The target was a DUF4878 domain-containing protein from the Bacteroidota/Chlorobiota group.

Target sequence: MKRIAIFSLVALFLSCAGKQDLSPSETSKIVVESFYNKDNTTLKKHTTPEGFEGLKMIQDLMTAGKSGDSNFKVLEETSDDKTAWVRFTTSYEENPELFKLLKVDGQWKVTQQGPREKGPF

Starting nanobody (VHH), numbered sequentially along the chain: QVQLQESGGGLVQPGGSLRLSCAASGFTFSEYSMSWVRQAPEKGLEWVSTISPDGSTTYYKDSVKGRFTVSRDNAKNTLYLQMNSLKPEDAAQYYCARNKGSFNPGLLLQLSLRGQGTQVTVSS

In silico complex, binder last:
């Protein structure tokens, strides 16, 4: 009775391409999935303190998490050495979402936009 | 300290009206887009409406468009939601939320929430 457990382990391995050198889009996928699955250990790891606080506050209003395939799809992405923006869709919500990311100690982390900050798109 | 405080919820019959208010303090209210979101037990958290910092541009979820009106009074640091023609589907806990500065309405993850909410109940 090992057939199903093997696929479960392989799926987790394949959905995590490793922690090193994740792209802005790969980081965004991890963050949005962790947000809806209420995996706050992973969420905190891939967000700035400000990003985590903002997302956690919204998450705390949700009565239940969501599971299943996120169907994550990048609509637009731009980045420089320090900052990235990713607009994407998921099966979790009808509308697209937009993340701002900062590069912190060589790793991309989702953060908060400033109060009047325009995104690139 | 940053605070948002909602009021004006209550029990109403289908087709009735309510006006929600949200008092803001501890930040420069006029610099932020503001949103209304709602949480129903079986529907999860939904975006309802967004208003630009100066109040000139408003956005609505399709199912409330034409029935709900968002407005703000920057002199009073207050956000409003006029809800007309209420349906049982509108029953929820309503929250006032400050946007992260995005001009893109409907982005649920672009919000920071400070209020405790106000309950809207639509009885049959």
């Amino acid at each position: 009775m090992k057939r199903i457990a093997i696929f479960s382990l392989v799926a987790l391995f394949l959905s995590c391409a490793g922690k090193q050198d994740l792209s802005p889009s790969e980081t965004s996928k991890i963050v949005v999935e962790s947000f809806y699955n209420k995996d706050n250990t992973t969420l905190k790891k891939h967000t700035t303190p400000e990003g985590f606080e903002g997302l956690k506050m919204i998450q705390d209003l949700m009565t239940a998490g969501k599971s299943g395939d996120s169907n994550f799809k990048v609509l637009e992405e731009t980045s420089d050495d320090k900052t990235a923006w990713v607009r994407f869709t998921t099966s979790y919500e009808e509308n697209p979402e937009l993340f701002k990311l900062l590069k912190v100690d060589g790793q991309w982390k989702v953060t908060q936009q400033g109060p009047r900050e325009k995104g690139p798109f | 300290q940053v605070q948002l405080q909602e009021s004006g919820g209550g029990l109403v019959q289908p087709g009735g009206s309510l006006r929600l208010s949200c008092a803001a303090s501890g930040f420069t209210f006029s610099e932020y887009s503001m949103s209304w979101v709602r949480q129903a037990p079986e529907k999860g958290l939904e975006w309802v409406s967004t208003i630009s910092p100066d109040g000139s541009t408003t956005y609505y979820k399709d199912s409330v468009k034409g029935r709900f009106t968002v407005s703000r009074d920057n002199a009073k640091n207050t956000l409003y939601l006029q809800m007309n023609s209420l349906k049982p589907e509108d029953a929820a806990q309503y929250y006032c939320a400050r946007n992260k500065g995005s001009f893109n309405p409907g982005l649920l993850l672009q919000l920071s929430l400070r209020g405790q909410g106000t309950q809207v109940t639509v009885s049959s």

All structures and binding outcomes here are predictions from a modelled interface, not measurements.

The first step made two swaps in the binder, Y32L/S112T. Y32, in CDR1, rested on target P115, while S112, in CDR3, only grazed target M57 and Q112. The predicted outcome was a large decline in binding, and the starting sequence remained the working design. The variant could not be placed reliably on the target. Aromatic rings pack well against proline, so losing the tyrosine may have mattered, though neither swap was tested alone.

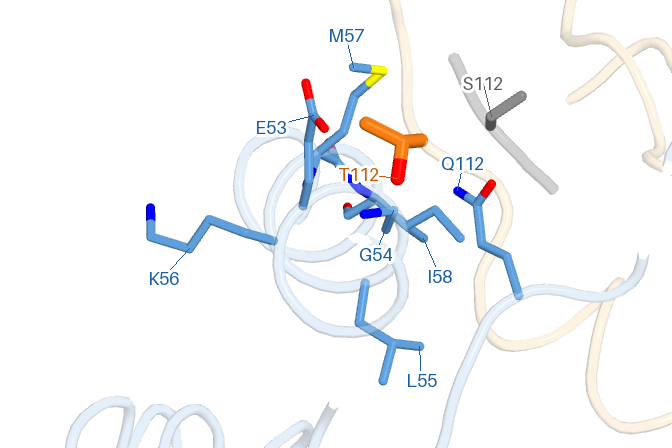
S112T near target M57, I58 and Q112, with the old side chain gray, the new one orange and target residues blue. In every panel, a dashed line is a polar contact in that particular model; the text goes by what most predictions agree on, which may be fewer bonds.

Y32W put a larger ring in place of the tyrosine lying against target P115. Modelling suggested far poorer binding, and the swap was dropped. No dependable binding mode emerged. Aromatic character alone was apparently not enough, and this target loop may suit tyrosine's particular size and shape.

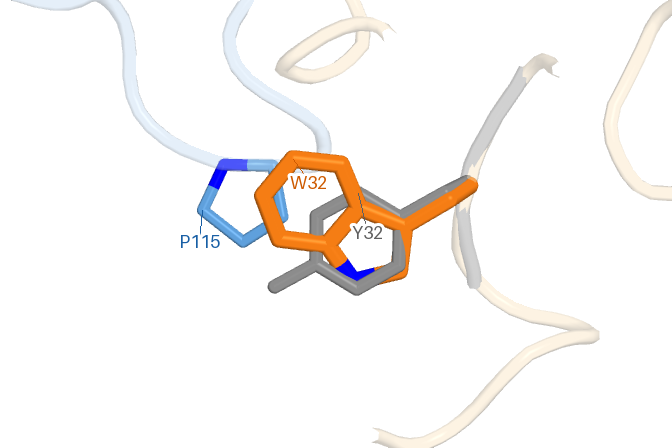
Y32W beside target P115.

L113W enlarged a CDR3 leucine that lightly touched M57 on a target helix. The variant's predicted affinity was much lower than that of the working design. Its placement was uncertain, but a bulky indole may not have fitted beside the helix.

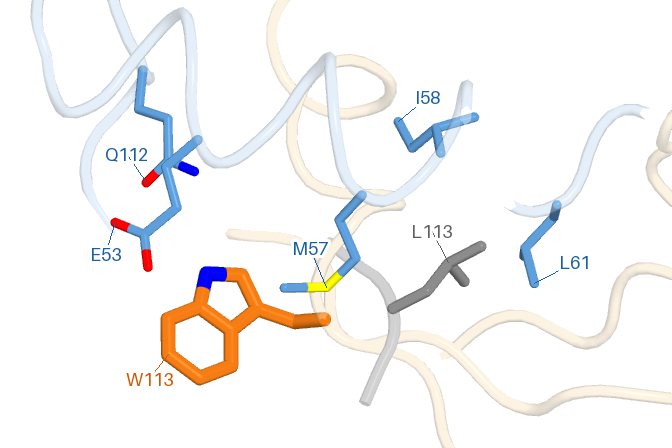
L113W with target M57, I58 and L61.

L108E/L109A changed two CDR3 residues whose backbones hydrogen-bonded to target E97. L109 also nestled among target F35, L55, E97 and F99. Placed in the working design, the pair shifted predicted binding sharply downward and left no trustworthy pose. Alanine probably underfilled the largely hydrophobic pocket, and glutamate may have been repelled by target E97. Either could account for the loss.

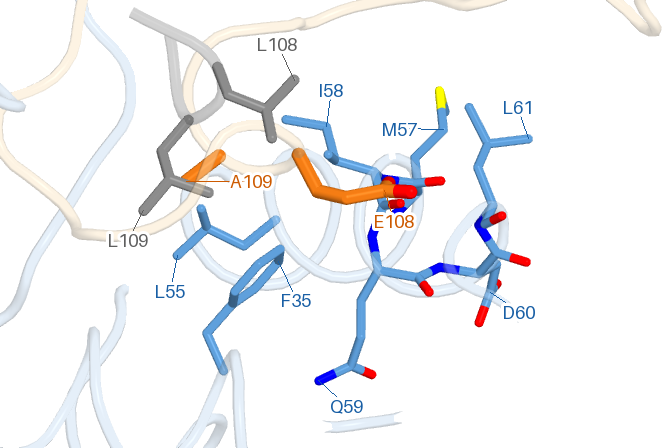
L108E/L109A with target F35, L55 and I58.

K100N/Q110L replaced a CDR3 lysine that lay against target Q112 and a glutamine that hydrogen-bonded to the backbone of target L98. In predicted binding, the variant fell far short of the working design. There was no reliable complex to inspect. Asparagine may have been too short to reach the target, or leucine may have sat badly against the polar backbone of its strand.

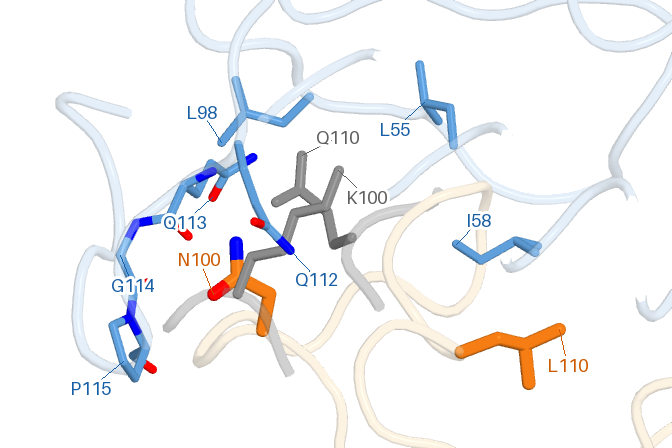
K100N/Q110L with target L98, Q112 and Q113.

The next step was E31D/L108H. Binder E31, in CDR1, leaned on target R116, and L108 made its backbone bond to target E97. The computed result was a steep decline in binding, with no settled pose. Aspartate kept the charge but shortened its reach, while histidine put a polar ring in place of an aliphatic side chain. Their effects could not be separated.

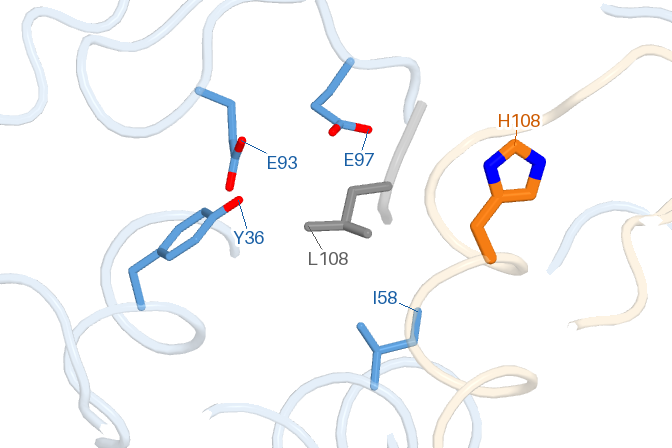
L108H near target Y36, E93 and E97.

N104Q lengthened a CDR3 side chain that only brushed target R87 and L98. Modelling pointed to far better binding, and the swap entered the working design. Q104 brushed the same two residues just as lightly, so its contacts did not explain the gain. The extra methylene might have influenced how the loop settled.

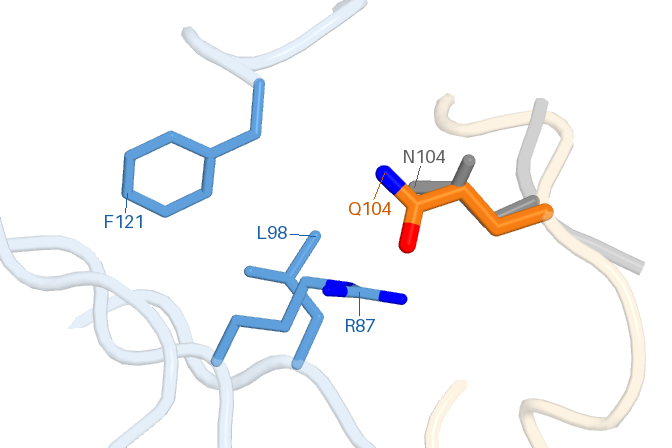
N104Q with target R87, L98 and F121.

L107I exchanged the CDR3 leucine lying against target E97 for its isomer. Predicted affinity was much lower than that of the working design, which now carried Q104. I107 packed against target E93 and bonded to E97 through its backbone. Meanwhile, binder L109 lost its own backbone bond to E97, and binder E31 lost its packing and salt bridge with target R116. Isoleucine branches closer to the main chain, which may have rearranged CDR3 along the target strand and disturbed contacts farther away.

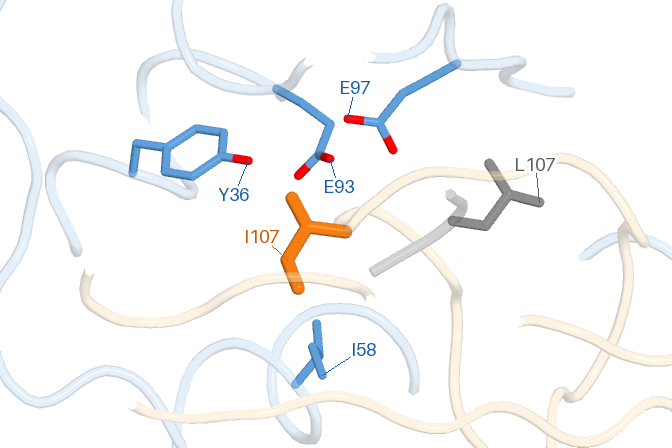
L107I with target Y36, I58, E93 and E97.

L109H altered the leucine seated among target F35, L55, E97 and F99. In the working design, it moved predicted binding strongly in the unfavorable direction. H109 merely skimmed target I58. Binder L108 now packed against target F35, L107 traded its packing on target E97 for a backbone bond, and Q110 lost its bond to target L98. In the framework, Q39 switched its hydrogen bond from target T63 to the backbone of L61. The pocket probably needed a substantial nonpolar side chain, a reading also consistent with the earlier alanine variant.

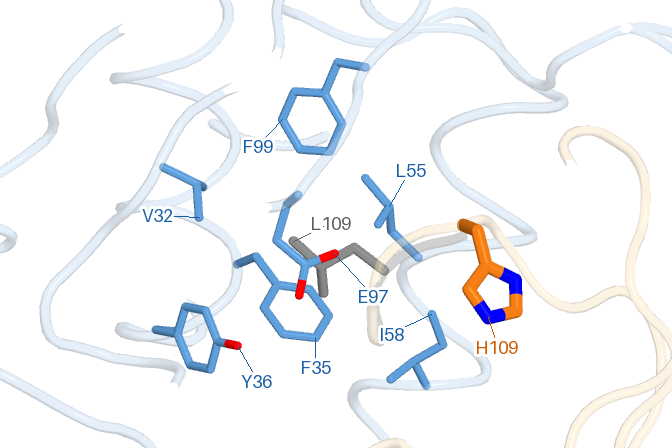
L109H with target F35, L55, I58 and F99.

M34L/K100Q changed a CDR1 methionine with no lasting target contact, along with the lysine against target Q112. The variant was predicted to bind better than the working design, and both swaps were carried forward. Q100 kept the packing on Q112 and added a hydrogen bond to the backbone of target Q113, while L34 still had no regular partner on the target. An amide long enough to reach that backbone was a plausible cause, although an internal effect of L34 could not be excluded.

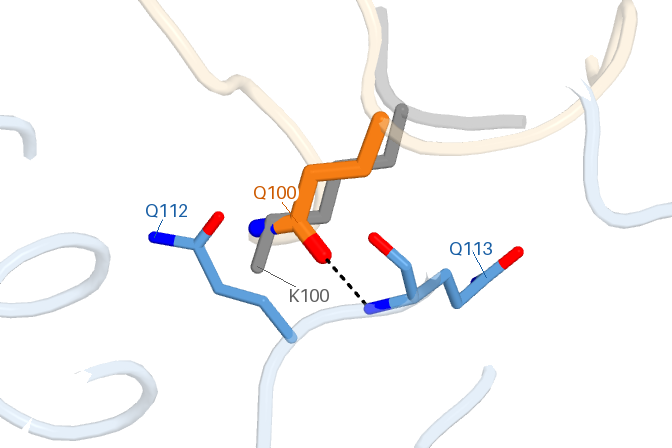
K100Q beside target Q112 and Q113.

Q100V/L108E removed that glutamine, with its contacts to target Q112 and Q113, and changed the leucine whose backbone bonded to target E97. The expected effect on binding was a large decline. No convincing pose was found. Valine's side chain cannot hydrogen-bond, and glutamate may again have brought like charges together, but neither explanation was isolated.

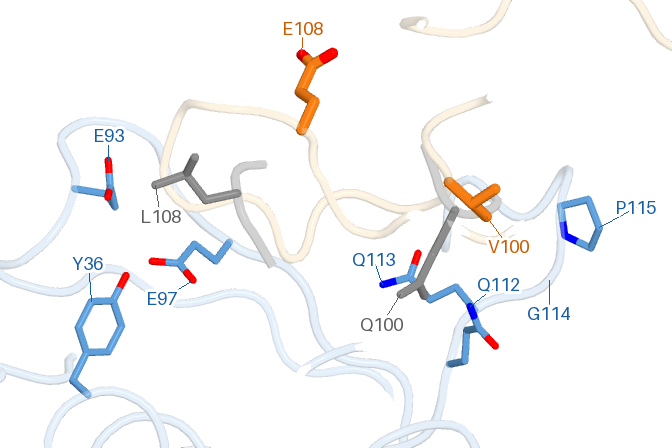
Q100V/L108E with target E93, E97, Q112 and Q113.

T57N/L107I involved a CDR2 threonine without a persistent target contact and the leucine that by then lay on target E97 and L98. Modelling suggested poorer binding, so the working design stood. N57 made no lasting contact either, but the binder shifted and I107 met target F35, Y36 and M62. Binder L45 gained packing on target I58, and Q100 bonded to the backbone of target E50 instead of Q113. Main-chain bonds from binder G101 and S102 to target G114 and E117 disappeared, and binder D62 approached the like-charged target E94. As with L107I alone, branching near the backbone may have displaced the loop, and the new hydrophobic contacts apparently did not compensate.

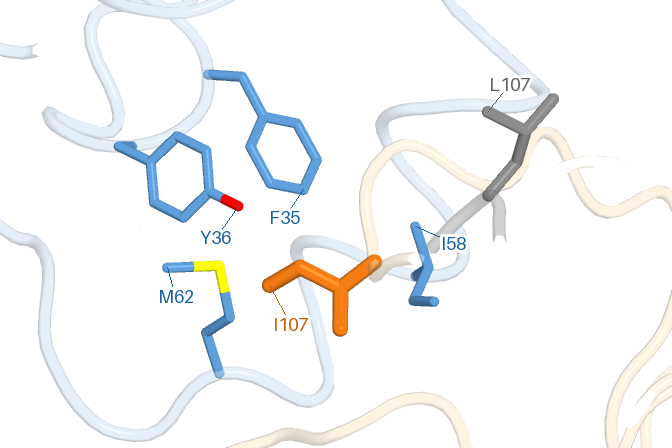
L107I with target F35, Y36, I58 and M62.

Q100T/Q110L replaced two binder glutamines. Q100 engaged target Q112 and Q113, while Q110 now hydrogen-bonded to both Q113 and the backbone of target L98. Computed affinity was far below that of the working design, and the binding geometry was unresolved. Threonine, like asparagine and valine, may have lacked the reach needed at position 100, though all three came with a second swap.

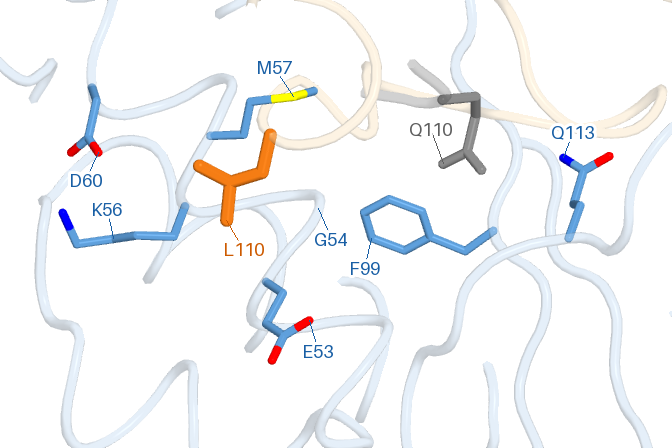
Q110L with target M57, F99 and Q113.

G106V/Q110R changed a CDR3 glycine, by then in faint contact with target N95 and P96, and the glutamine bonded to target L98 and Q113. Introduced into the working design, the pair greatly weakened predicted binding. The variant had no well-defined position on the target. Valine may have restricted a backbone shape open to glycine, or arginine's bulk and charge may have been hard to accommodate.

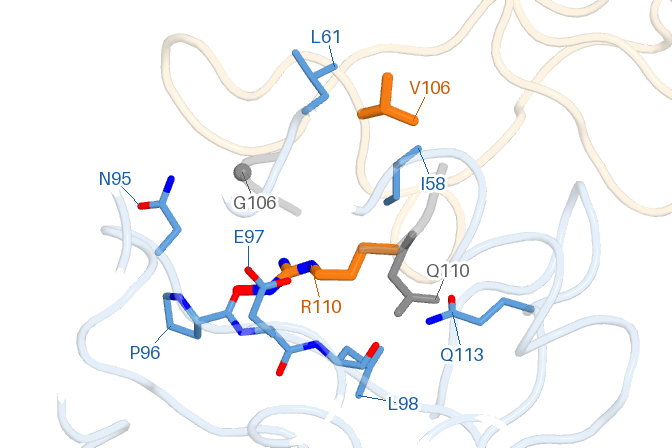
G106V/Q110R with target N95, P96, L98 and Q113.

Q110G removed altogether the side chain that bonded to target L98 and Q113. The variant's predicted binding roughly paralleled that of the working design, which kept Q110. G110 made only glancing contact with target E97, so the glutamine's hydrogen bonds seemed dispensable. The earlier declines with leucine or arginine here more likely came from the partner swaps, or from a poor fit of those side chains, than from losing the bonds.

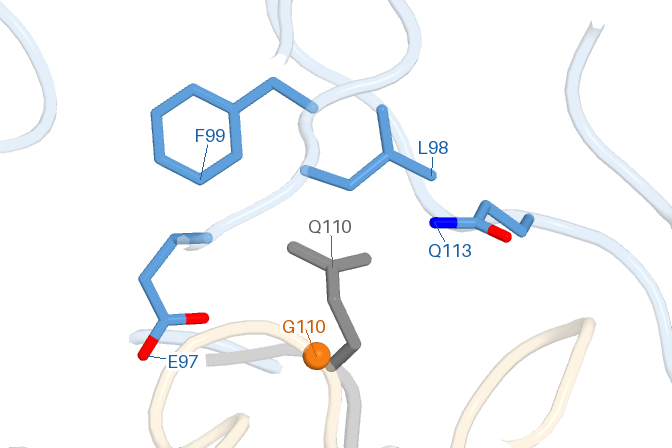
Q110G with target E97, L98, F99 and Q113.

The best design overall carried M34L/K100Q/N104Q. It had a confidently modelled interface and was predicted to bind far better than the start.

Its sequence: QVQLQESGGGLVQPGGSLRLSCAASGFTFSEYSLSWVRQAPEKGLEWVSTISPDGSTTYYKDSVKGRFTVSRDNAKNTLYLQMNSLKPEDAAQYYCARNQGSFQPGLLLQLSLRGQGTQVTVSS

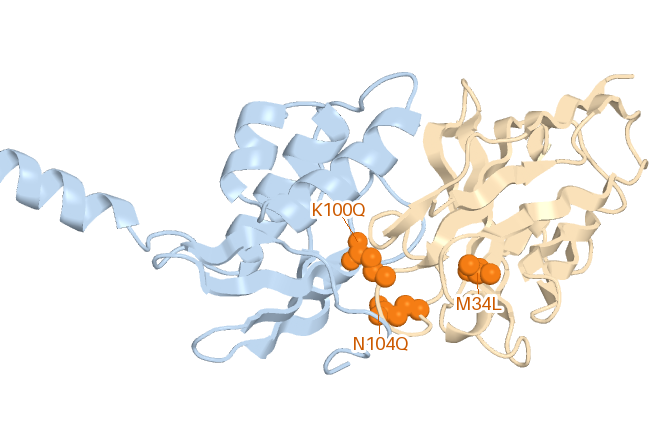
The whole final complex, with the target pale blue, the binder pale orange and the M34L/K100Q/N104Q side chains as orange spheres.

The predictions favored a binder that laid CDR3 along the target's E97–F99 strand. Leucine suited binder position 109, where it filled the pocket lined by target F35, L55 and F99, and position 107, where it lay on the strand itself. The backbones of L108 and L109 bonded to target E97. Nearby, binder L111 and framework L45, Y95 and R114 covered the target's hydrophobic M57, I58, L61 and M62.

Along the target's Q112–K118 loop, the preference was for polar partners. Glutamine at binder position 100, introduced together with L34, reached the backbone of Q113, and binder G101 and S102 paired main chain to main chain with G114 and E117. Salt bridges joined binder E31 to target R116 and binder K61 to target E94. Glutamine was strongly favored over asparagine at 104 despite little contact, and tyrosine was the best residue tried at 32, whereas position 110 tolerated glycine.

The predictions argued most directly against tryptophan at 32 or 113, isoleucine at 107 and histidine at 109. Shorter side chains at 31, 100 or 109, glutamate or histidine at 108, valine at 106, and leucine or arginine at 110 also warranted caution, though each was seen only in a paired swap.